# Interface mutations in a minibinder designed against the bacterial ribosomal silencing factor RsfS

Target sequence (RsfS): MDTLDKAKLCMKIILERKAVDPVLFEVGKLTSIADYFLIASGTSSRQVQAMANHLLKKMKEAGFRAYGLEGAEEGHWILVDYGDIVIHLFYQPFREFYDLEGLWVEAPRITIDHPDLDGDIP

Starting minibinder sequence (68 residues): MSEKAIDALRYLLQFARKLSRKIEKNKGEDEEDVIELIIEMARIIAYLARKVVKAAEEELEEERRRRR

Structure prediction before any mutation:
């Protein structure tokens, strides 16, 4: 499975736990940290924790183990590292506070098909 | 010389600087809450820094293997 397909799988899995405003950034040309960042929110720390646990479980079933996990005890900002893909799950107020996305303005965003469209531009 | 590794380090430093400024500007009502926020942020930044180091070490190993 290539890295983009793996990132799309991660996106699908967190959406099963009602991830809010997920965005996939292609960061590999800008940094050596990863090829993709997946950033999403939950509406509570508990939902963020549940989302991370679900991701870990489903990814393990798919044959992928995380290399690292940070912040799971608090559920404010959880990092899950799959090597070429790093997932950032935020309780929404922390996402707005840290504005991690502002560092990657130059990174291409990968559009994933979703019924909720923002493209109401003439 | 690896410009990609230098760029990754520069972005990490800019990231840390941006986050520290946000904490300073957004002084909490409780000093303990601010300290906890700093700890949580620092754990994430430390993890990402280790990923940068690992990537740079792999690049250095490849360069040494290629010889000059």

The site on RsfS combined hydrophobic strand residues (F37, W77, L79), a largely aromatic helical region (F94, F97, Y98, L103, W104) and the L30–I33 loop, with acidic groups at E70, E74, D81 and D99. Binder helix 1 ran from the loop along the helical region, while helix 2 mainly covered the strands. All structures and outcomes were computed, and none was measured experimentally. Each variant was made from and compared with the current lead, initially the starting design.

(1) Y47L/K51I was predicted to destabilize the complex severely. In helix 2, Y47 had lain across target G68, E70 and L79 and hydrogen-bonded to D81, while binder K51 formed a salt bridge with D81 and bonded to the target backbone at I33 and G83. The variant could not be placed reliably, plausibly because aliphatic side chains cannot supply these polar interactions.

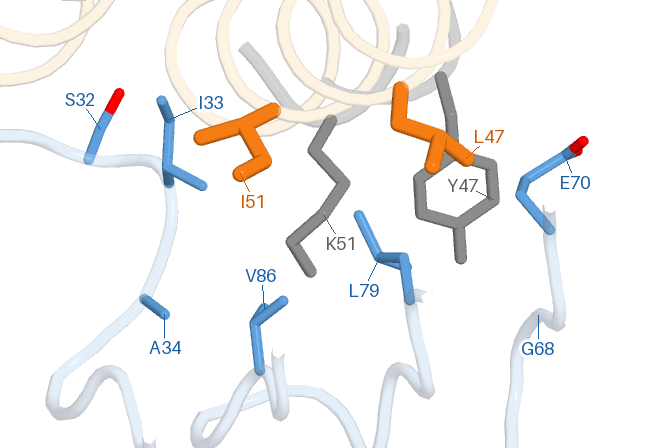
Y47L/K51I overlaid on the earlier pose near target I33, E70 and L79, with old side chains gray, new ones orange and target residues blue. The close-ups each come from a single predicted structure, whose polar contacts are dashed; a bond that most other predictions lack is treated as absent in the text.

(2) N26K left predicted stability essentially unchanged and was not retained. The longer lysine turned a marginal contact between helix 1 and target F97 into a fuller one, without evident benefit.

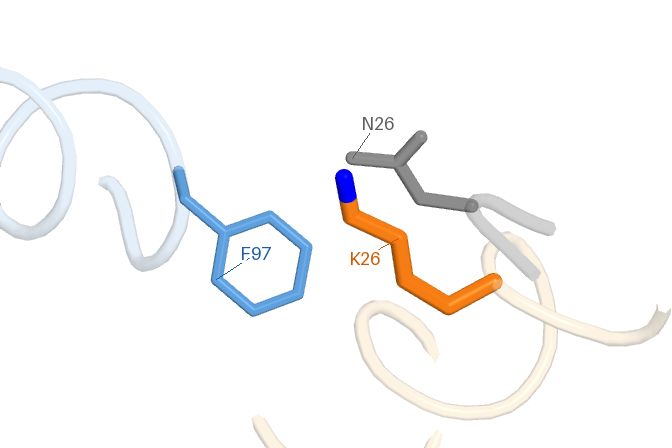
N26K beside target F97.

(3) L37Y was predicted to be strongly destabilizing. The helix 2 leucine had rested against target F94 and F97, and no dependable arrangement emerged with tyrosine. A larger, rigid ring may fit poorly against these aromatics.

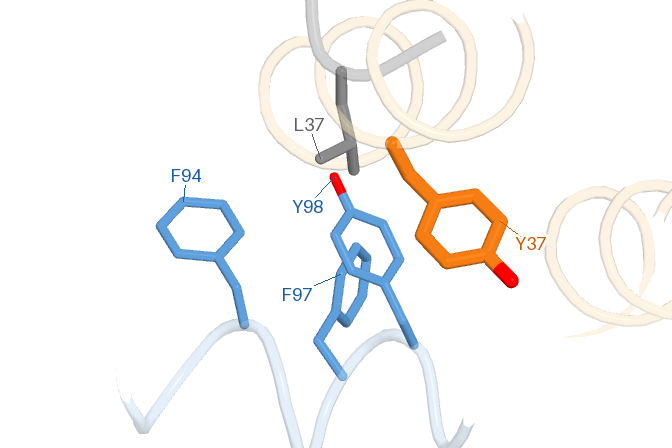
L37Y with target F94, F97 and Y98.

(4) K4R had no appreciable predicted effect, and the current lead stood. Near the start of helix 1, arginine kept the hydrogen bond to the target G28 backbone, added another to T31 and touched S32. Extra contacts from a flexible side chain at the interface edge may be worth little.

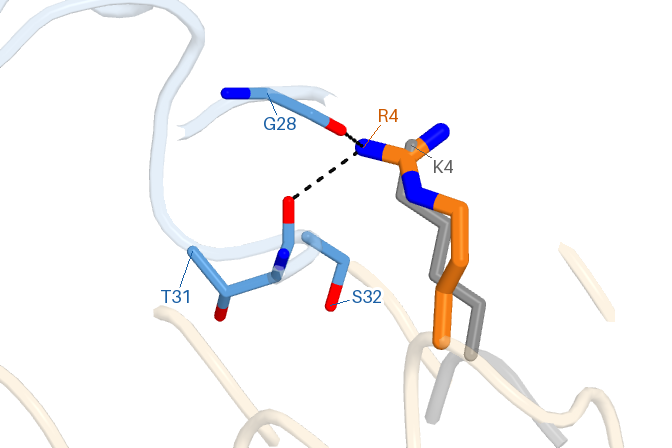
K4R near target G28, T31 and S32.

(5) For K18L/R43K, the prediction was a large destabilization. K18 in helix 1 and R43 in helix 2 had formed salt bridges with target D99 and E74, respectively. Leucine removes a charge, whereas lysine keeps one with shorter reach, but the binding geometry was uncertain and their effects could not be separated.

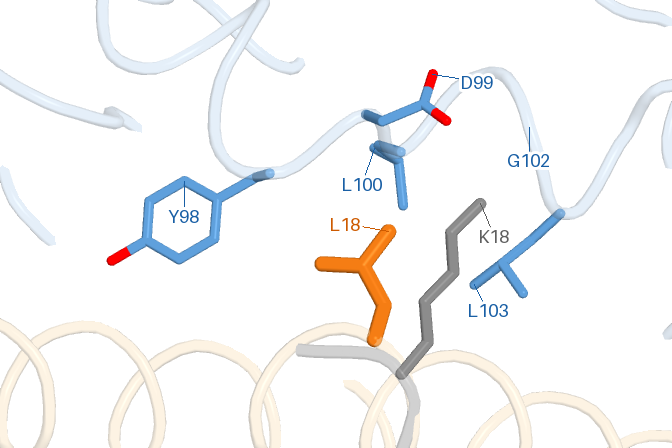
K18L overlaid on the earlier pose near target Y98, D99 and L103.

(6) L19W/L48W was predicted to destabilize the complex. Binder W19 reached target W77 as well as Y98, and binder W48 exchanged target L79 for I33, F37, L100 and W104. However, binder M41 and V52 lost their respective contacts with target Y98 and I33, suggesting that the added bulk displaced neighboring packing.

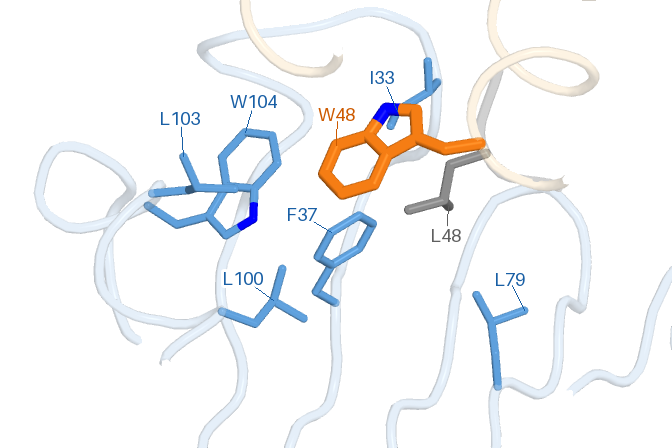
L48W among target I33, F37, L79 and W104.

(7) I44S lowered the predicted stability of the complex. Isoleucine in the middle of helix 2 had covered target E70, W77 and L79, whereas serine reached only W77. A small polar residue probably left this surface poorly buried, despite a new contact between binder F15 and target Y98.

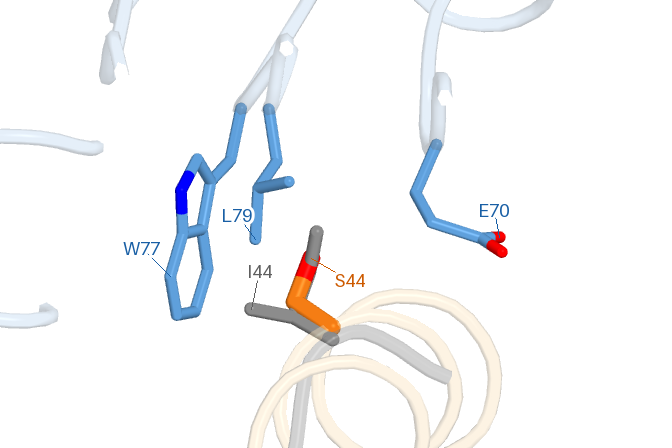
I44S facing target E70, W77 and L79.

(8) L37R was predicted to be neutral and was not adopted. Arginine lost target F94 but kept F97 and gained a backbone-mediated hydrogen bond with Y98, while binder E40 moved away from the like-charged target E74. Flexibility may explain why arginine was accommodated where tyrosine was not.

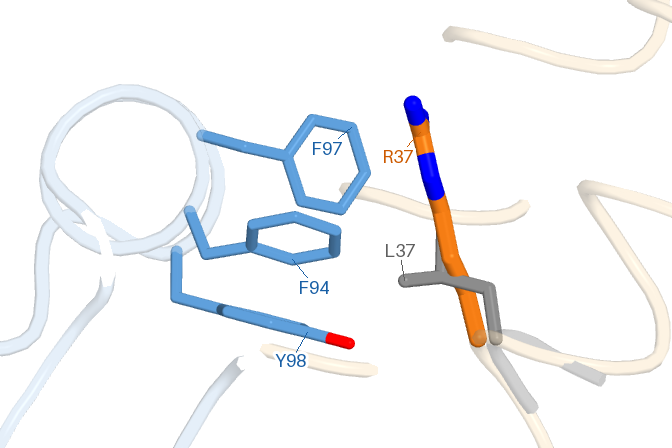
L37R with target F94, F97 and Y98.

(9) F15L was predicted to stabilize the complex, and this variant became the current lead. Phenylalanine in the middle of helix 1 had contacted target W77, L100 and L103, whereas leucine retained only L103. The contacts do not explain the gain, although a smaller side chain may have relieved crowding.

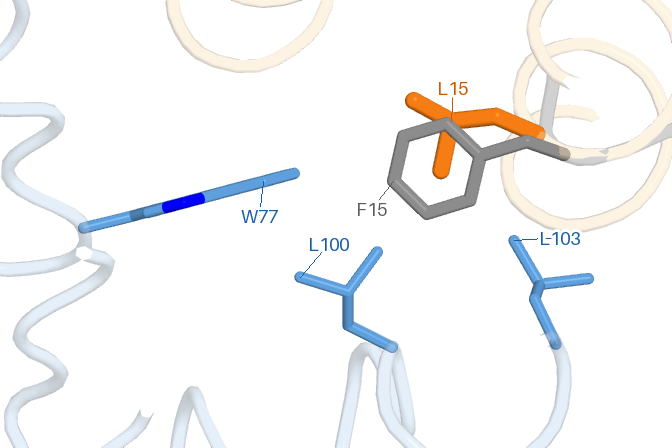
F15L near target W77, L100 and L103.

(10) With K4S, predicted stability stayed about the same, so K4 was kept. Lysine's contacts with target G28, T31 and S32 gave way to a backbone-mediated hydrogen bond with S32, and binder K51 lost target V86. Position 4 appeared not to require a positive charge.

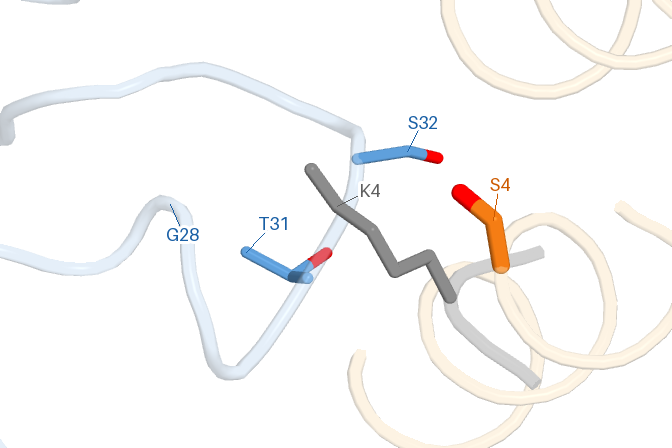
K4S near target G28, T31 and S32.

(11) K4N/Y11L was predicted to destabilize the complex markedly. Binder N4 only grazed the target loop. In the current lead, Y11 of helix 1 lay against target I33, F37, L103 and W104, of which leucine kept only W104. Given the earlier tolerance at position 4, loss of the ring was a plausible cause, but Y11L was not tested alone.

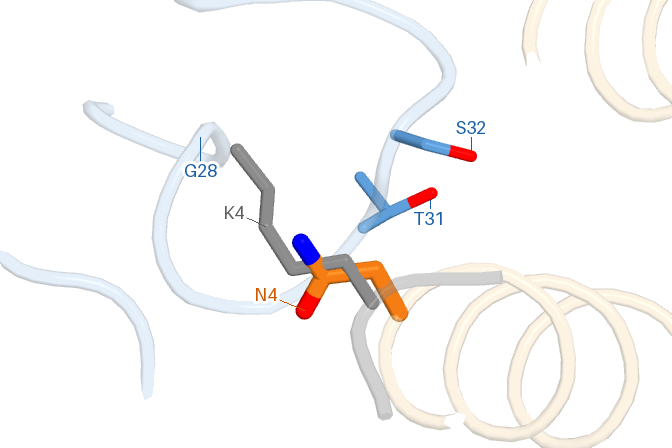
K4N near target G28, T31 and S32.

(12) Severe destabilization was predicted for L15F/I44P. Binder L15 had touched target L103, and binder I44 target W77 and L79, but the variant had no well-defined placement. Because L15F restored the original residue, only proline distinguished it from the starting design. Lacking a backbone amide hydrogen, proline probably disrupted helix 2.

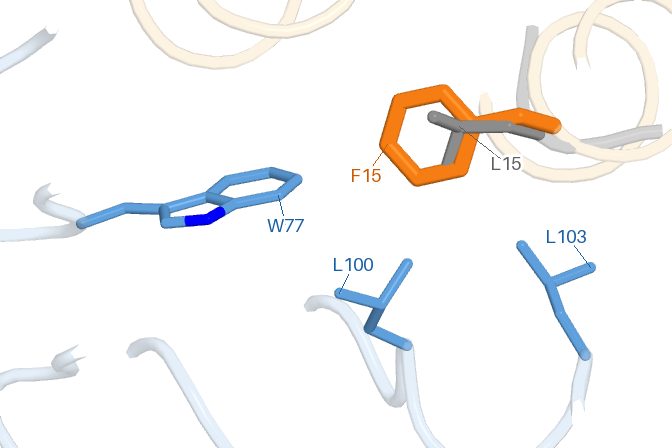
L15F near target W77, L100 and L103.

(13) D7S/K18H was predicted to stabilize the complex, and both helix 1 mutations were carried forward. Binder D7 had scarcely reached target L30, whereas serine hydrogen-bonded to the backbone of L30 and S32. At position 18, histidine replaced the salt bridge to target D99 with hydrogen bonds to the backbone of Y98 and D99. Binder Y11 also gained a hydrogen bond to target W104. Compact polar residues may suit these stretches of accessible backbone, although neither mutation was isolated.

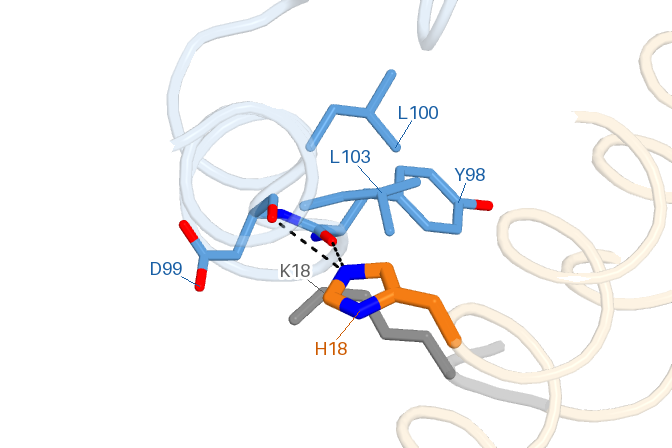
K18H beside target Y98, D99 and L103.

(14) S7H/Y47N gave a large predicted destabilization. It replaced both the serine bonded to the target loop and the tyrosine spanning target G68, E70, L79 and D81. Histidine may have crowded the loop, or asparagine may have been too short, but the model was too uncertain to tell.

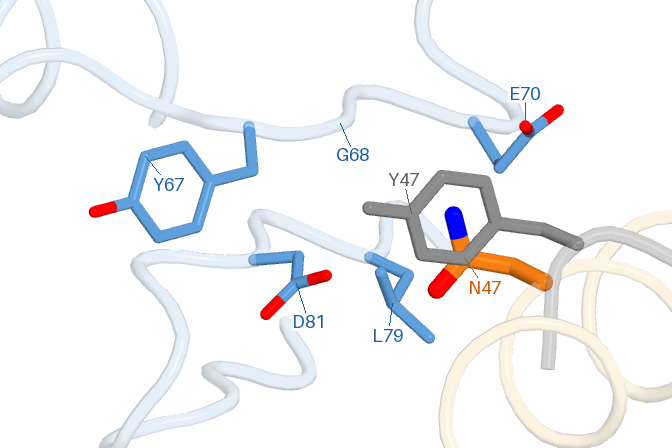
Y47N near target G68, E70, L79 and D81.

(15) Y11F/L48Y was predicted to be stabilizing and became the current lead. Binder F11 kept aromatic packing with target I33, F37 and W104 but gave up the T31 contact and the hydrogen bond to W104. In helix 2, Y48 preserved leucine's contacts with target I33 and L79, extended to F37 and hydrogen-bonded to H88. This pairing of hydrophobic filling with a polar partner may underlie the gain, though the two mutations were assessed only together.

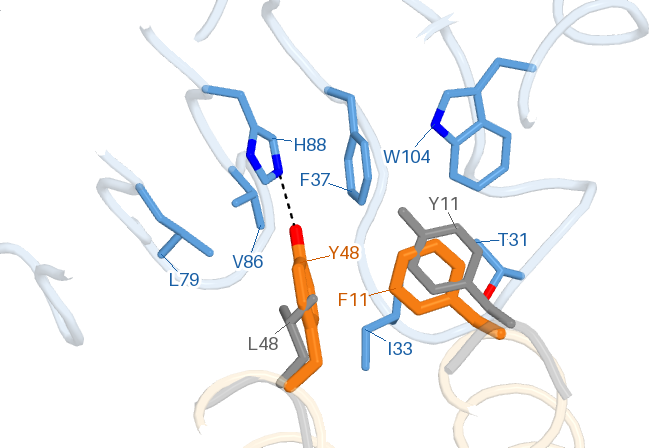
Y11F/L48Y among target I33, F37, L79, H88 and W104.

(16) R43H/Y47S was predicted to destabilize the complex. Binder H43 lost the salt bridge to target E74 and only brushed E70. Binder S47 still met target E70 and L79 but no longer reached G68 or D81. Both replacements were probably too short to maintain the polar links to this acidic surface.

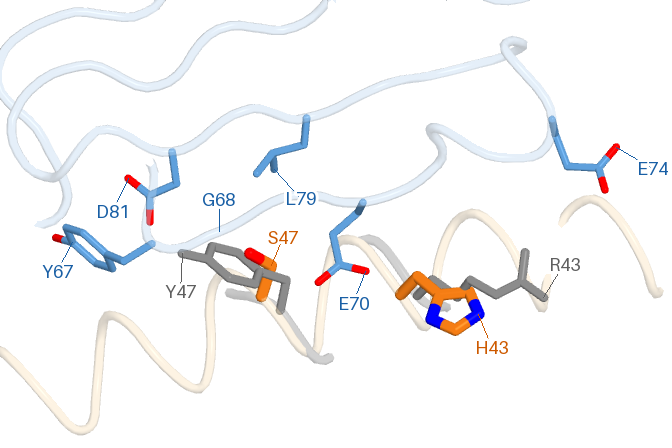
R43H/Y47S facing target E70, E74, L79 and D81.

(17) R43Y/K51W was expected to be strongly destabilizing. The mutations removed the positive charges paired with target E74 and D81, along with the amine bonded to the target backbone at I33 and G83. No trustworthy binding mode remained, consistent with aromatic rings substituting poorly at one or both positions.

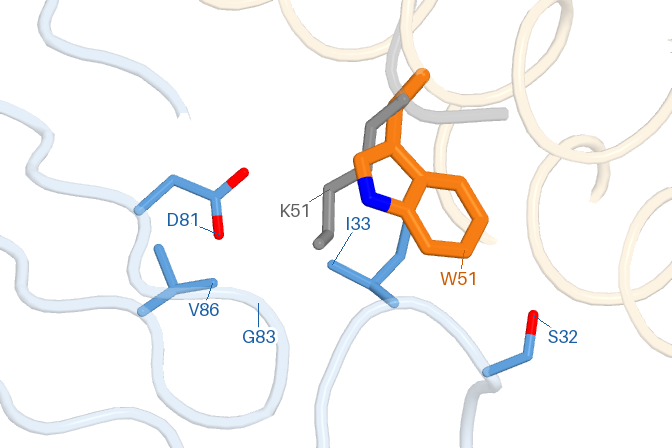
K51W near target I33, D81, G83 and V86.

(18) N26K/M41E made little difference to predicted stability and was not retained. Binder positions 26 and 41 still contacted target F97 and Y98, respectively. The methylene groups of glutamate may have preserved enough of methionine's packing from helix 2.

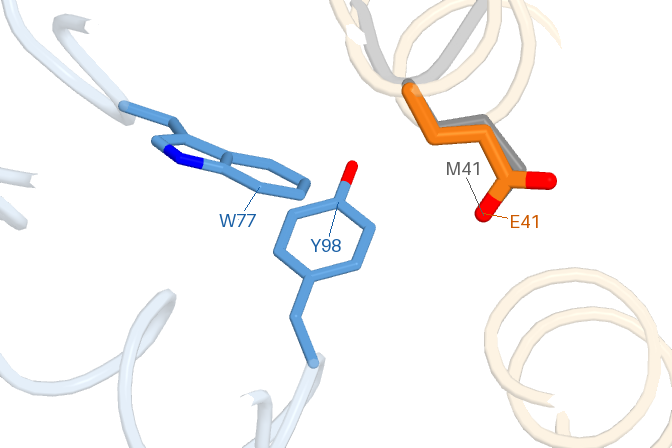
M41E near target W77 and Y98.

(19) Q14R was predicted neither to stabilize nor to destabilize the complex appreciably, leaving the current lead in place. The helix 1 glutamine had only skimmed target L103, whereas arginine lay against it and hydrogen-bonded to its backbone. The cost of ordering a long side chain may have offset these contacts.

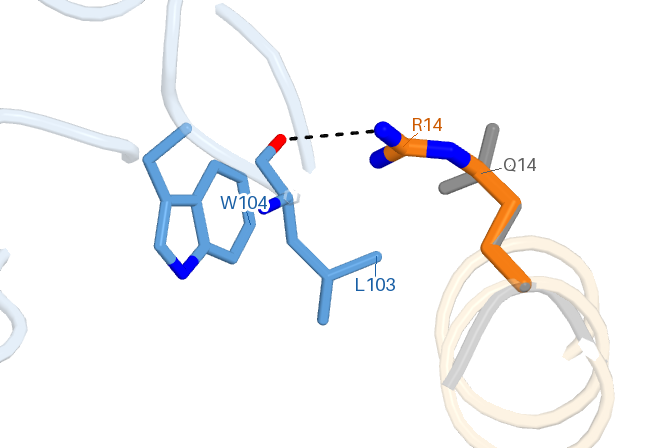
Q14R beside target L103 and W104.

The best design was variant 15, carrying D7S/Y11F/F15L/K18H/L48Y. Its interface was modelled with confidence, and its complex was predicted to be far more stable than that of the starting design.

Final sequence: MSEKAISALRFLLQLARHLSRKIEKNKGEDEEDVIELIIEMARIIAYYARKVVKAAEEELEEERRRRR

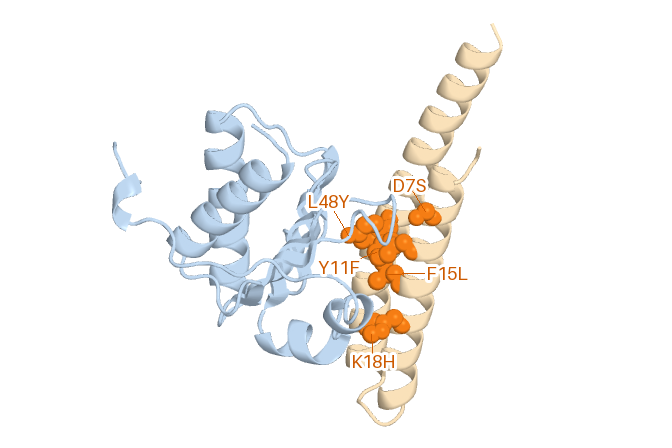
The final complex, with RsfS pale blue, the binder pale orange and side chains that differ from the start as orange spheres.

The predictions favored a closely fitted hydrophobic center: an aromatic residue at binder position 11 against target I33, F37 and W104, leucine rather than phenylalanine at binder position 15, and isoleucine at binder position 44 over target W77 and L79. Alongside F11, they favored binder Y48, whose hydroxyl could reach target H88.

Around this center, the preferred designs kept binder Y47 and K51 at target D81, and binder R43 at target E74. They also directed the compact polar pair S7 and H18 at the target backbone. Evidence for these positions came from paired mutations. Binder positions 4, 14, 26 and 41 accepted some changes without predicted benefit. The predictions disfavored serine or proline at 44, tyrosine at 37, tryptophans at both 19 and 48, and combinations that stripped helix 2 of its polar links to the acidic residues of RsfS.